A binder for this site on ribosomal-protein-alanine N-acetyltransferase from Bacillota has to cover a surface where carboxylates lie among aromatic rings. Charged groups need partners to make up for the water they lose, while the rings need close nonpolar cover.

Target sequence: MNGHIKFPNLETDRLILRNVGNADIDFIYRLFSNEKVCEFLYDEELFSTRNDSIEFVECNSKPEEKGYNRWVLVKKDDNQQQIGTCGFDYWDRTNNIAEIGYDLWHEYWGQGYMKEALISAIESGFNNMGLNRINGYVALKNINSVNLLEKLGFKNEGIYRDKHLFRGKYYDHYSFSLLKRDWNQF

Starting 65-residue minibinder: QEVSEEDDPLYHALARAYREAYHEARSRQASQEELQRIRENALDAAEANGLDREVMERYLSLGRF

Co-folded model of the target and the binder:
Amino acid sequence: MNGHIKFPNLETDRLILRNVGNADIDFIYRLFSNEKVCEFLYDEELFSTRNDSIEFVECNSKPEEKGYNRWVLVKKDDNQQQIGTCGFDYWDRTNNIAEIGYDLWHEYWGQGYMKEALISAIESGFNNMGLNRINGYVALKNINSVNLLEKLGFKNEGIYRDKHLFRGKYYDHYSFSLLKRDWNQF
Amino acid sequence: QEVSEEDDPLYHALARAYREAYHEARSRQASQEELQRIRENALDAAEANGLDREVMERYLSLGRF
Repeated sequence: MNGHIKFPNLETDRLILRNVGNADIDFIYRLFSNEKVCEFLYDEELFSTRNDSIEFVECNSKPEEKGYNRWVLVKKDDNQQQIGTCGFDYWDRTNNIAEIGYDLWHEYWGQGYMKEALISAIESGFNNMGLNRINGYVALKNINSVNLLEKLGFKNEGIYRDKHLFRGKYYDHYSFSLLKRDWNQF
Repeated sequence: QEVSEEDDPLYHALARAYREAYHEARSRQASQEELQRIRENALDAAEANGLDREVMERYLSLGRF
């Protein structure tokens, strides 16, 4: 385990999770410029130019060096369709904590794809990054994301009031956590 | 649209420096006061170089990185 890859590509029953690359620039732009996908992302403006996605891909192109990543979710079928992203941010190496983030193209909602992807990502975070705790922050009205994190065993630890100012309005967020010791019971 | 990548590549360079400082600070669990200072330093640097502060705020608000 020592000296191993911290952010390996992952595989699930239906998906490949591979680290984002230059081939994904147009998909990333489509995903993060879409108002429906980004409806409850109050900490981020929509991408408005293709260069925004080029910068995103470039920033996430060195996950082993930088200590953060974004996997692209790719369906294991003849089309190899990109359908979303997930990954880890803000890795606290001292306390073994990181944040998990995820986005899914709206046509693939309600089919268990993100839950399937996050099970693999969470396992990787605990095993390859050595995390003890994974944080997730979810806008109160993002019911689908709340339900997803609860199904994955995250605990709701409370509400951060006015966590993000977005377009002149403040939004509350749930603070979710998942501990390694609770995950091992799955 | 008056905000474009072609107006000045310095917006992107400052945004990269900001994101690196922000990620390092967040990974150390830095205080909200320090995180705000990092953001203000990037905005001040943009203005010191003749860039528009409001435009720079947009670049700093692309937080999916």

All structures and binding effects here are computed, not measured. Each variant is built on the incumbent, the best design so far, and compared with it.

With p.His12Tyr/p.Arg19Leu, the binder is predicted to bind the target less tightly. In the starting design's first helix, His12 hydrogen-bonds to target Asn51 and rests against Glu55, while Arg19 forms a salt bridge to that same glutamate. Leucine cannot pair with a carboxylate, which may explain the loss, but the variant has no reliable pose to check this against.

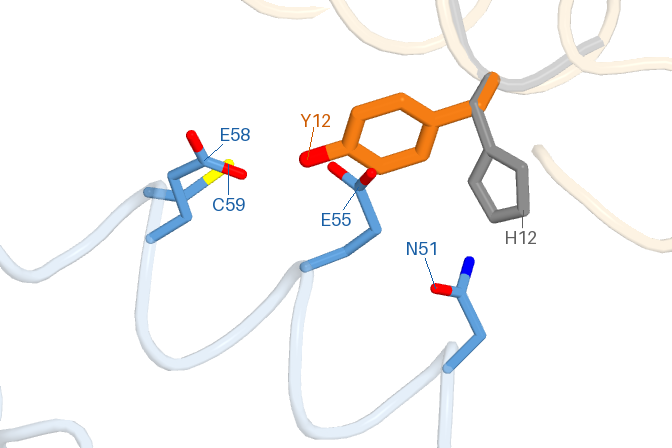
p.His12Tyr overlaid on the incumbent's pose near target Asn51 and Glu55, with the old side chain gray, the new one orange and target residues blue. Here and below, any dashes link polar atoms that lie close in one sampled model; the text follows the consensus of the predictions, so the two can differ.

p.Arg16Lys/p.Arg26Asn is a predicted loss for binding. Both arginines lie in helix 1: Arg16 pairs with target Glu55, and Arg26 lies against Tyr90 while pairing with Glu99. Lysine keeps the charge without the flat guanidinium group, and asparagine gives up both charge and reach. The new contacts are uncertain, and either mutation could be responsible.

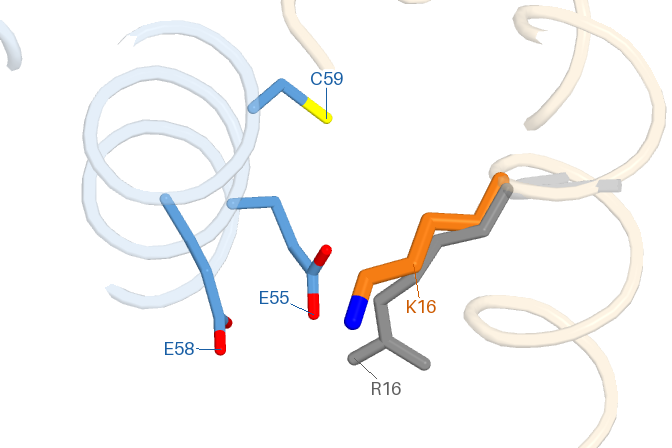
p.Arg16Lys overlaid on the incumbent's pose beside target Glu55, Glu58 and Cys59.

With the incumbent as the baseline, p.Glu20Asn/p.Gln29Phe lowers predicted affinity. Binder Glu20 forms a salt bridge to target Lys66, and Gln29, in the loop after helix 1, hydrogen-bonds to Asp92. Asparagine lacks the charge for the first contact and phenylalanine the polar group for the second, though the model cannot place this variant with confidence.

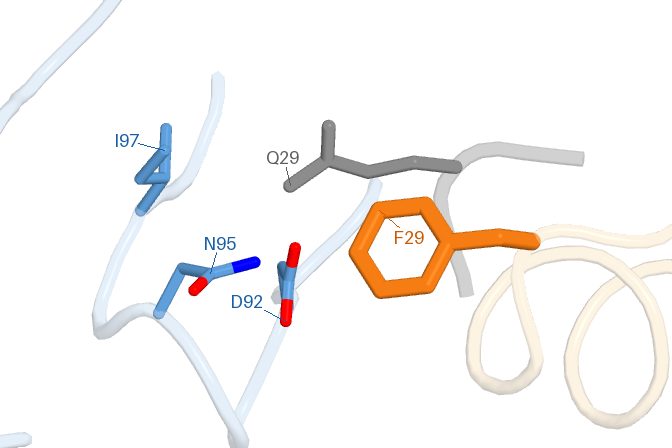
p.Gln29Phe with target Asp92, Asn95 and Ile97.

After p.Arg26Met/p.Phe65Leu, the computed affinity is lower. The binder's terminal Phe65 nestles among target Phe47, Glu55, Phe56 and Cys59, a partly aromatic patch that leucine probably fills less well. Methionine at 26 might still cover target Tyr90 but offers Glu99 no charge. No dependable pose emerges to test either idea.

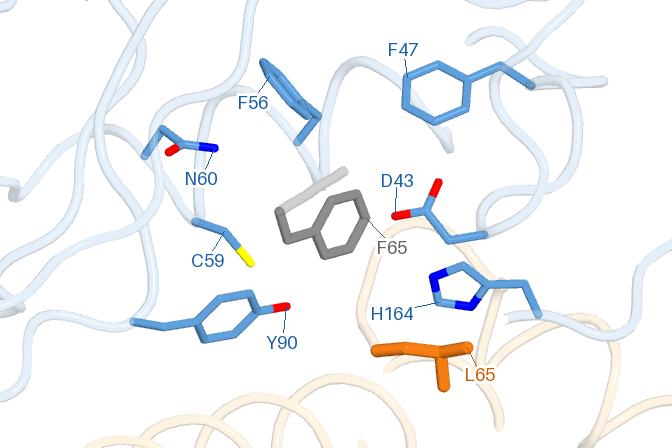
p.Phe65Leu overlaid on the incumbent's pose near target Phe47, Phe56 and Cys59.

On this prediction, p.Arg26Leu/p.Arg64Ala would make binding weaker. Arg64, in the binder's tail, lies against target Phe32, Phe47 and Phe56, pairs with Glu44 and hydrogen-bonds to the Glu45 backbone. Alanine removes that long side chain, while leucine removes the charge that meets Glu99. With both changed and the placement unresolved, the cost cannot be assigned to either.

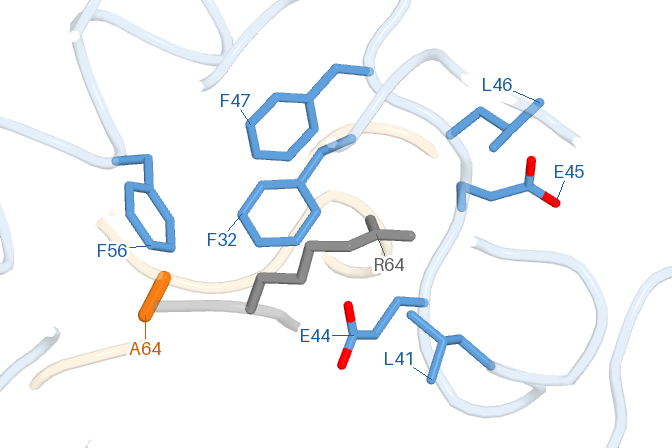
p.Arg64Ala overlaid on the incumbent's pose among target Phe32, Glu44, Glu45, Phe47 and Phe56.

In the p.Arg26Glu/p.Phe65Leu variant, the modelled interaction is weakened. Glutamate would put a negative charge near target Glu99, where arginine supplies a positive one, and leucine again replaces the ring beside target Phe47 and Phe56. The pose is unreliable, and because Leu65 also accompanies Met26, it could account for both losses.

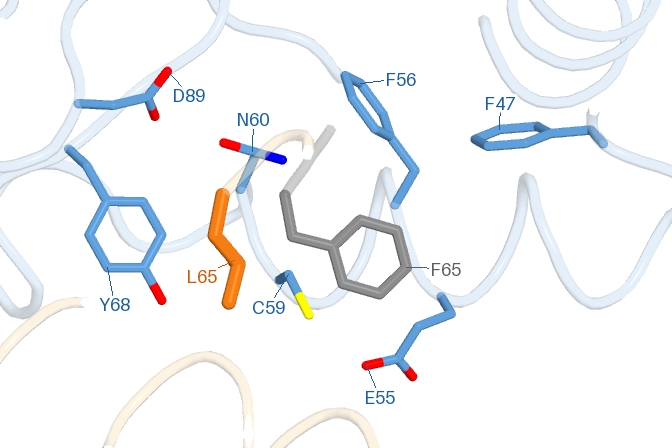
p.Phe65Leu with target Phe47, Glu55, Phe56 and Cys59.

With p.His23Pro/p.Arg58Asn, the binder appears in the model to bind less tightly. Binder His23 sits against target Tyr68 and Tyr90, and Arg58, in helix 3, hydrogen-bonds to Ser48 and pairs with Asp52. Proline tends to disrupt a helix, and asparagine cannot form the salt bridge. Both are plausible costs, although no trustworthy pose confirms them.

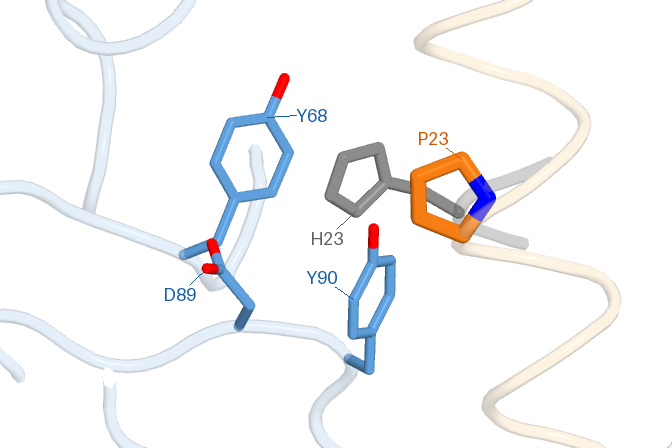
p.His23Pro overlaid on the incumbent's pose beside target Tyr68, Asp89 and Tyr90.

p.Glu20Ser/p.Ser61Phe is a computed loss for binding. Serine at 20 gives up the charge that meets target Lys66. Binder Ser61, at the end of helix 3, bonds to target Glu45 from backbone to backbone, which phenylalanine could do in principle. Its bulk may suit this acidic loop poorly, but its position is uncertain. The starting design is still the incumbent.

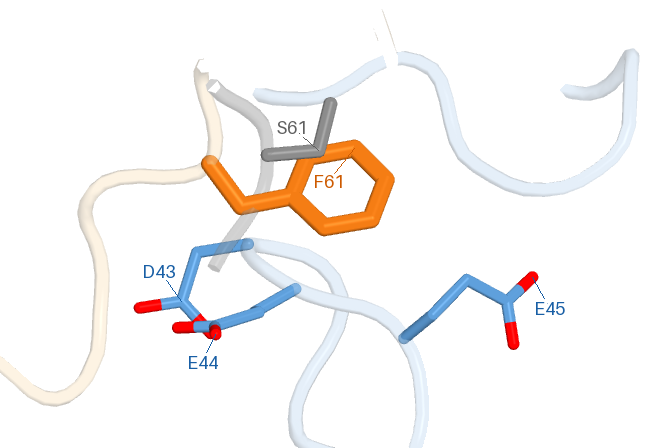
p.Ser61Phe with target Asp43, Glu44 and Glu45.

Relative to the incumbent, p.His12Arg/p.Arg64Gly raises predicted affinity by a large margin. Where His12 meets target Asn51 and Glu55, Arg12 lies along Asn51 and Asp52, forming a salt bridge to Asp52 and a hydrogen bond to Thr49. Gly64 gives up all of arginine's side-chain contacts and instead hydrogen-bonds through its backbone to target Glu44 and Arg70. Binder Gly63 gains a backbone bond to Glu45, and Leu62 loses its contact with that residue.

A long cation suits the acidic target helix, and glycine's flexibility may let the tail settle against the target loop. Their separate shares are unknown. Both mutations are carried forward.

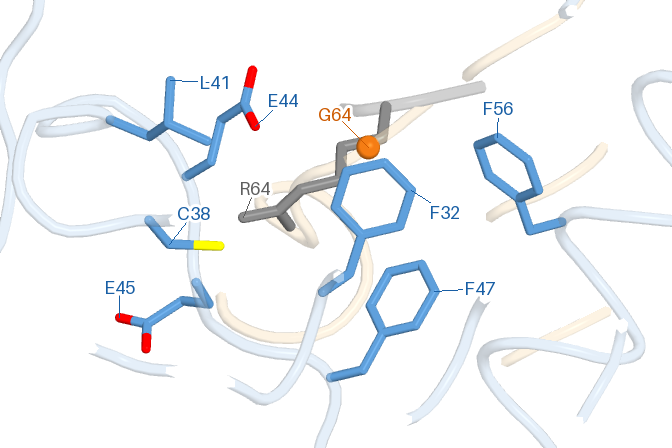
p.Arg64Gly with target Phe32, Glu44, Glu45, Phe47 and Phe56.

After p.Arg12Tyr/p.Gly64Arg, the predicted affinity is lower. Tyr12 touches target Asn51, Asp52 and Glu55 and hydrogen-bonds to Asp52, but the salt bridge and the Thr49 bond are gone. The restored Arg64 only grazes Glu44, recovering none of its original packing. Binder Gly63 loses its backbone bond to Glu45 as Leu62 returns to that residue. This suggests that the tail's backbone bonding depends on glycine at 64, though the lost charge at 12 may also matter.

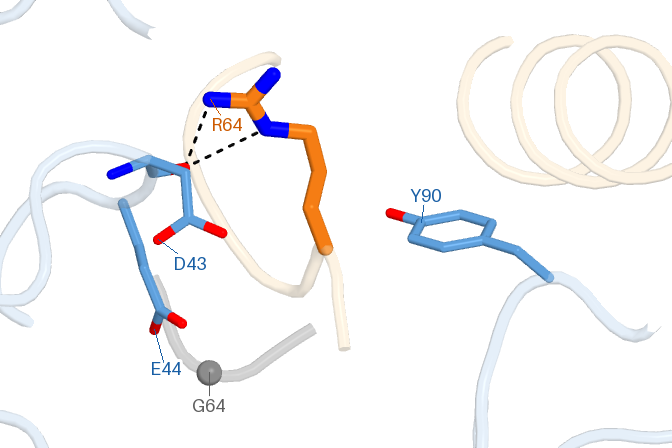
p.Gly64Arg near target Asp43, Glu44 and Tyr90, with the incumbent overlaid on the variant's pose.

By this prediction, p.His23Arg/p.Ser27Val would make binding stronger. Arg23 keeps histidine's contacts with target Tyr68 and Tyr90 and adds a salt bridge to Asp89. Val27 trades serine's hydrogen bond to the Trp91 backbone for packing against Tyr90, Trp91 and Asp92. Arginine can lie along rings while reaching a carboxylate, and valine adds compact nonpolar cover, so both plausibly help. The pair joins the incumbent.

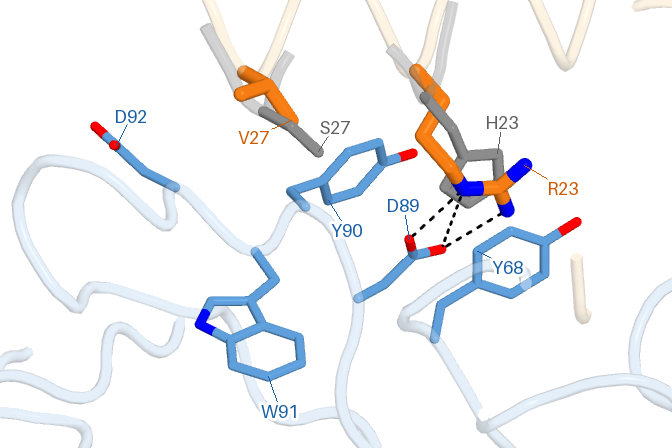
p.His23Arg/p.Ser27Val with target Tyr68, Asp89, Tyr90, Trp91 and Asp92.

In the p.Glu20Ala/p.Gln29Leu variant, the computed interaction is greatly weakened. In this incumbent, binder Glu20 and Gln29 make only glancing contact with target Lys66 and Asp92, respectively. Both replacements are nonpolar, and the variant has no convincing pose. Such marginal contacts do not explain so large a drop.

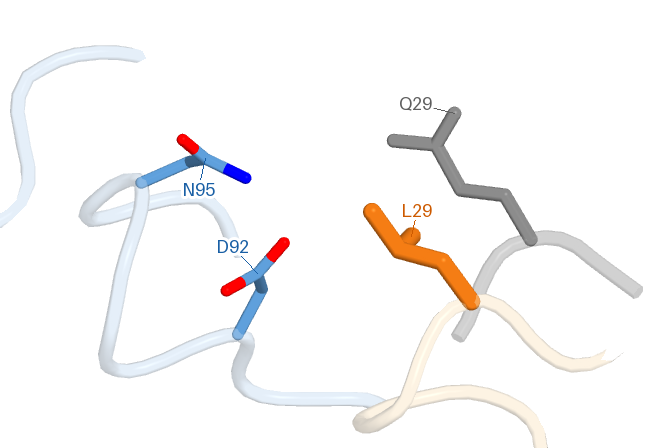
p.Gln29Leu beside target Asp92 and Asn95.

With p.Arg12His/p.Val27Ser, the binder is predicted to bind far less tightly. Both positions revert to their starting residues, giving up Arg12's salt bridge to target Asp52 and the valine that covers Tyr90, Trp91 and Asp92. The new contacts cannot be established. Since Gly64 and Arg23 are still present, at least one of Arg12 and Val27 seems to matter a great deal here.

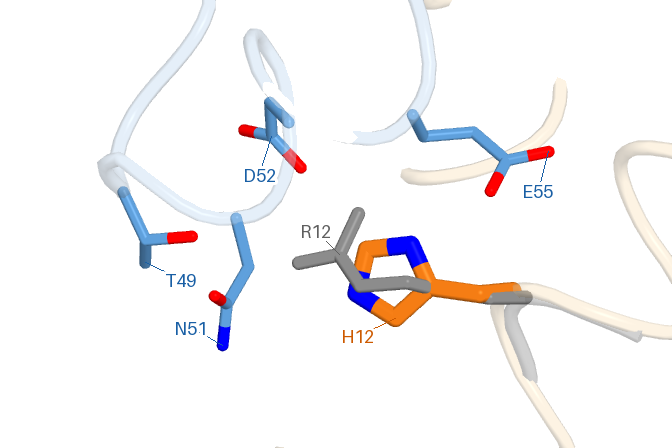
p.Arg12His overlaid on the incumbent's pose near target Thr49, Asn51, Asp52 and Glu55.

p.Pro9Glu/p.Gln36Arg is a predicted gain for binding. Position 9, early in helix 1, has no persistent target contact before or after. In helix 2, Gln36 only brushes target Leu165, and Arg36 finds no steady partner. Elsewhere, binder Asp8 gains a hydrogen bond to target Asn51, and Arg16 now packs against Glu55. The effect may be indirect, perhaps through an adjustment at the start of helix 1, but the mutated residues' own contacts do not explain it. Both mutations are kept.

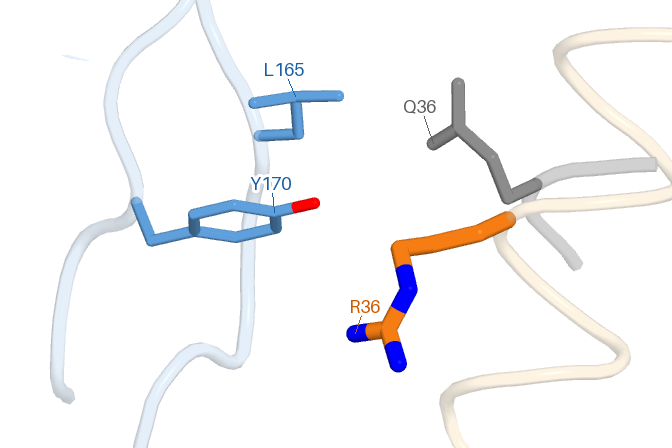
p.Gln36Arg near target Leu165 and Tyr170.

Against the incumbent, p.Arg26Glu/p.Phe65Ala sharply lowers modelled affinity. Binder Arg26 covers target Tyr90 and pairs with Glu99, although it also lies near the like charge of Lys163. Glutamate might suit that lysine but would be expected to repel Glu99. Alanine removes the ring that sits among target Phe47, Glu55, Phe56 and Cys59. No reliable pose is found, and the two effects cannot be separated.

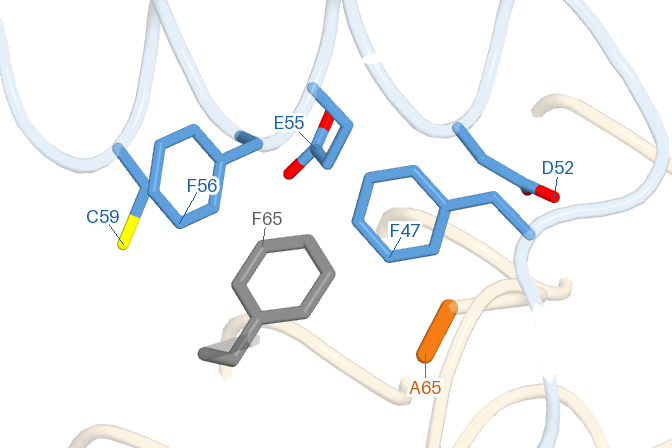
p.Phe65Ala overlaid on the incumbent's pose among target Phe47, Glu55, Phe56 and Cys59.

The best design overall carries p.Pro9Glu/p.His12Arg/p.His23Arg/p.Ser27Val/p.Gln36Arg/p.Arg64Gly. Its interface is modelled with confidence, and it is predicted to bind far better than the starting design.

Final sequence: QEVSEEDDELYRALARAYREAYREARVRQASQEELRRIRENALDAAEANGLDREVMERYLSLGGF

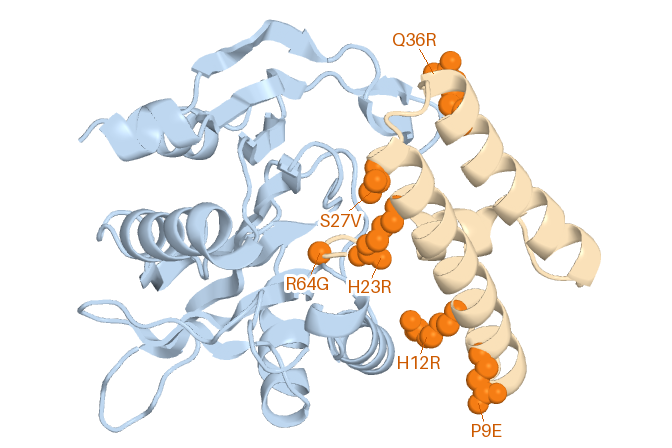
The final complex, with the target pale blue, the binder pale orange and side chains that differ from the start as orange spheres.

For this target, the predictions favor a helix that presents long cationic side chains to the carboxylates: binder Arg12 to Asp52, Arg16 and Arg19 to Glu55, Arg23 to Asp89, and Arg26 to Glu99. Binder Tyr22, Arg23, Arg26 and the compact, nonpolar Val27 also cover target Tyr90. At the edges, polar binder residues supply hydrogen bonds, from Asp8 to Asn51, Gln32 to Tyr160, and Arg58 to Ser48.

At the binder's C-terminal end, they favor backbone bonds from Ser61, Gly63 and Gly64 to target Glu44, Glu45 and Arg70, with Leu62 against Phe47 and an aromatic ring at 65 beside Phe47 and Phe56. They disfavor neutralizing or reversing the interface arginines of helix 1, shrinking Phe65, putting proline at 23, adding bulk at 61 or restoring it at 64, and replacing Glu20 or Gln29. Every mutation is tested as half of a pair, so each single-position preference remains an inference.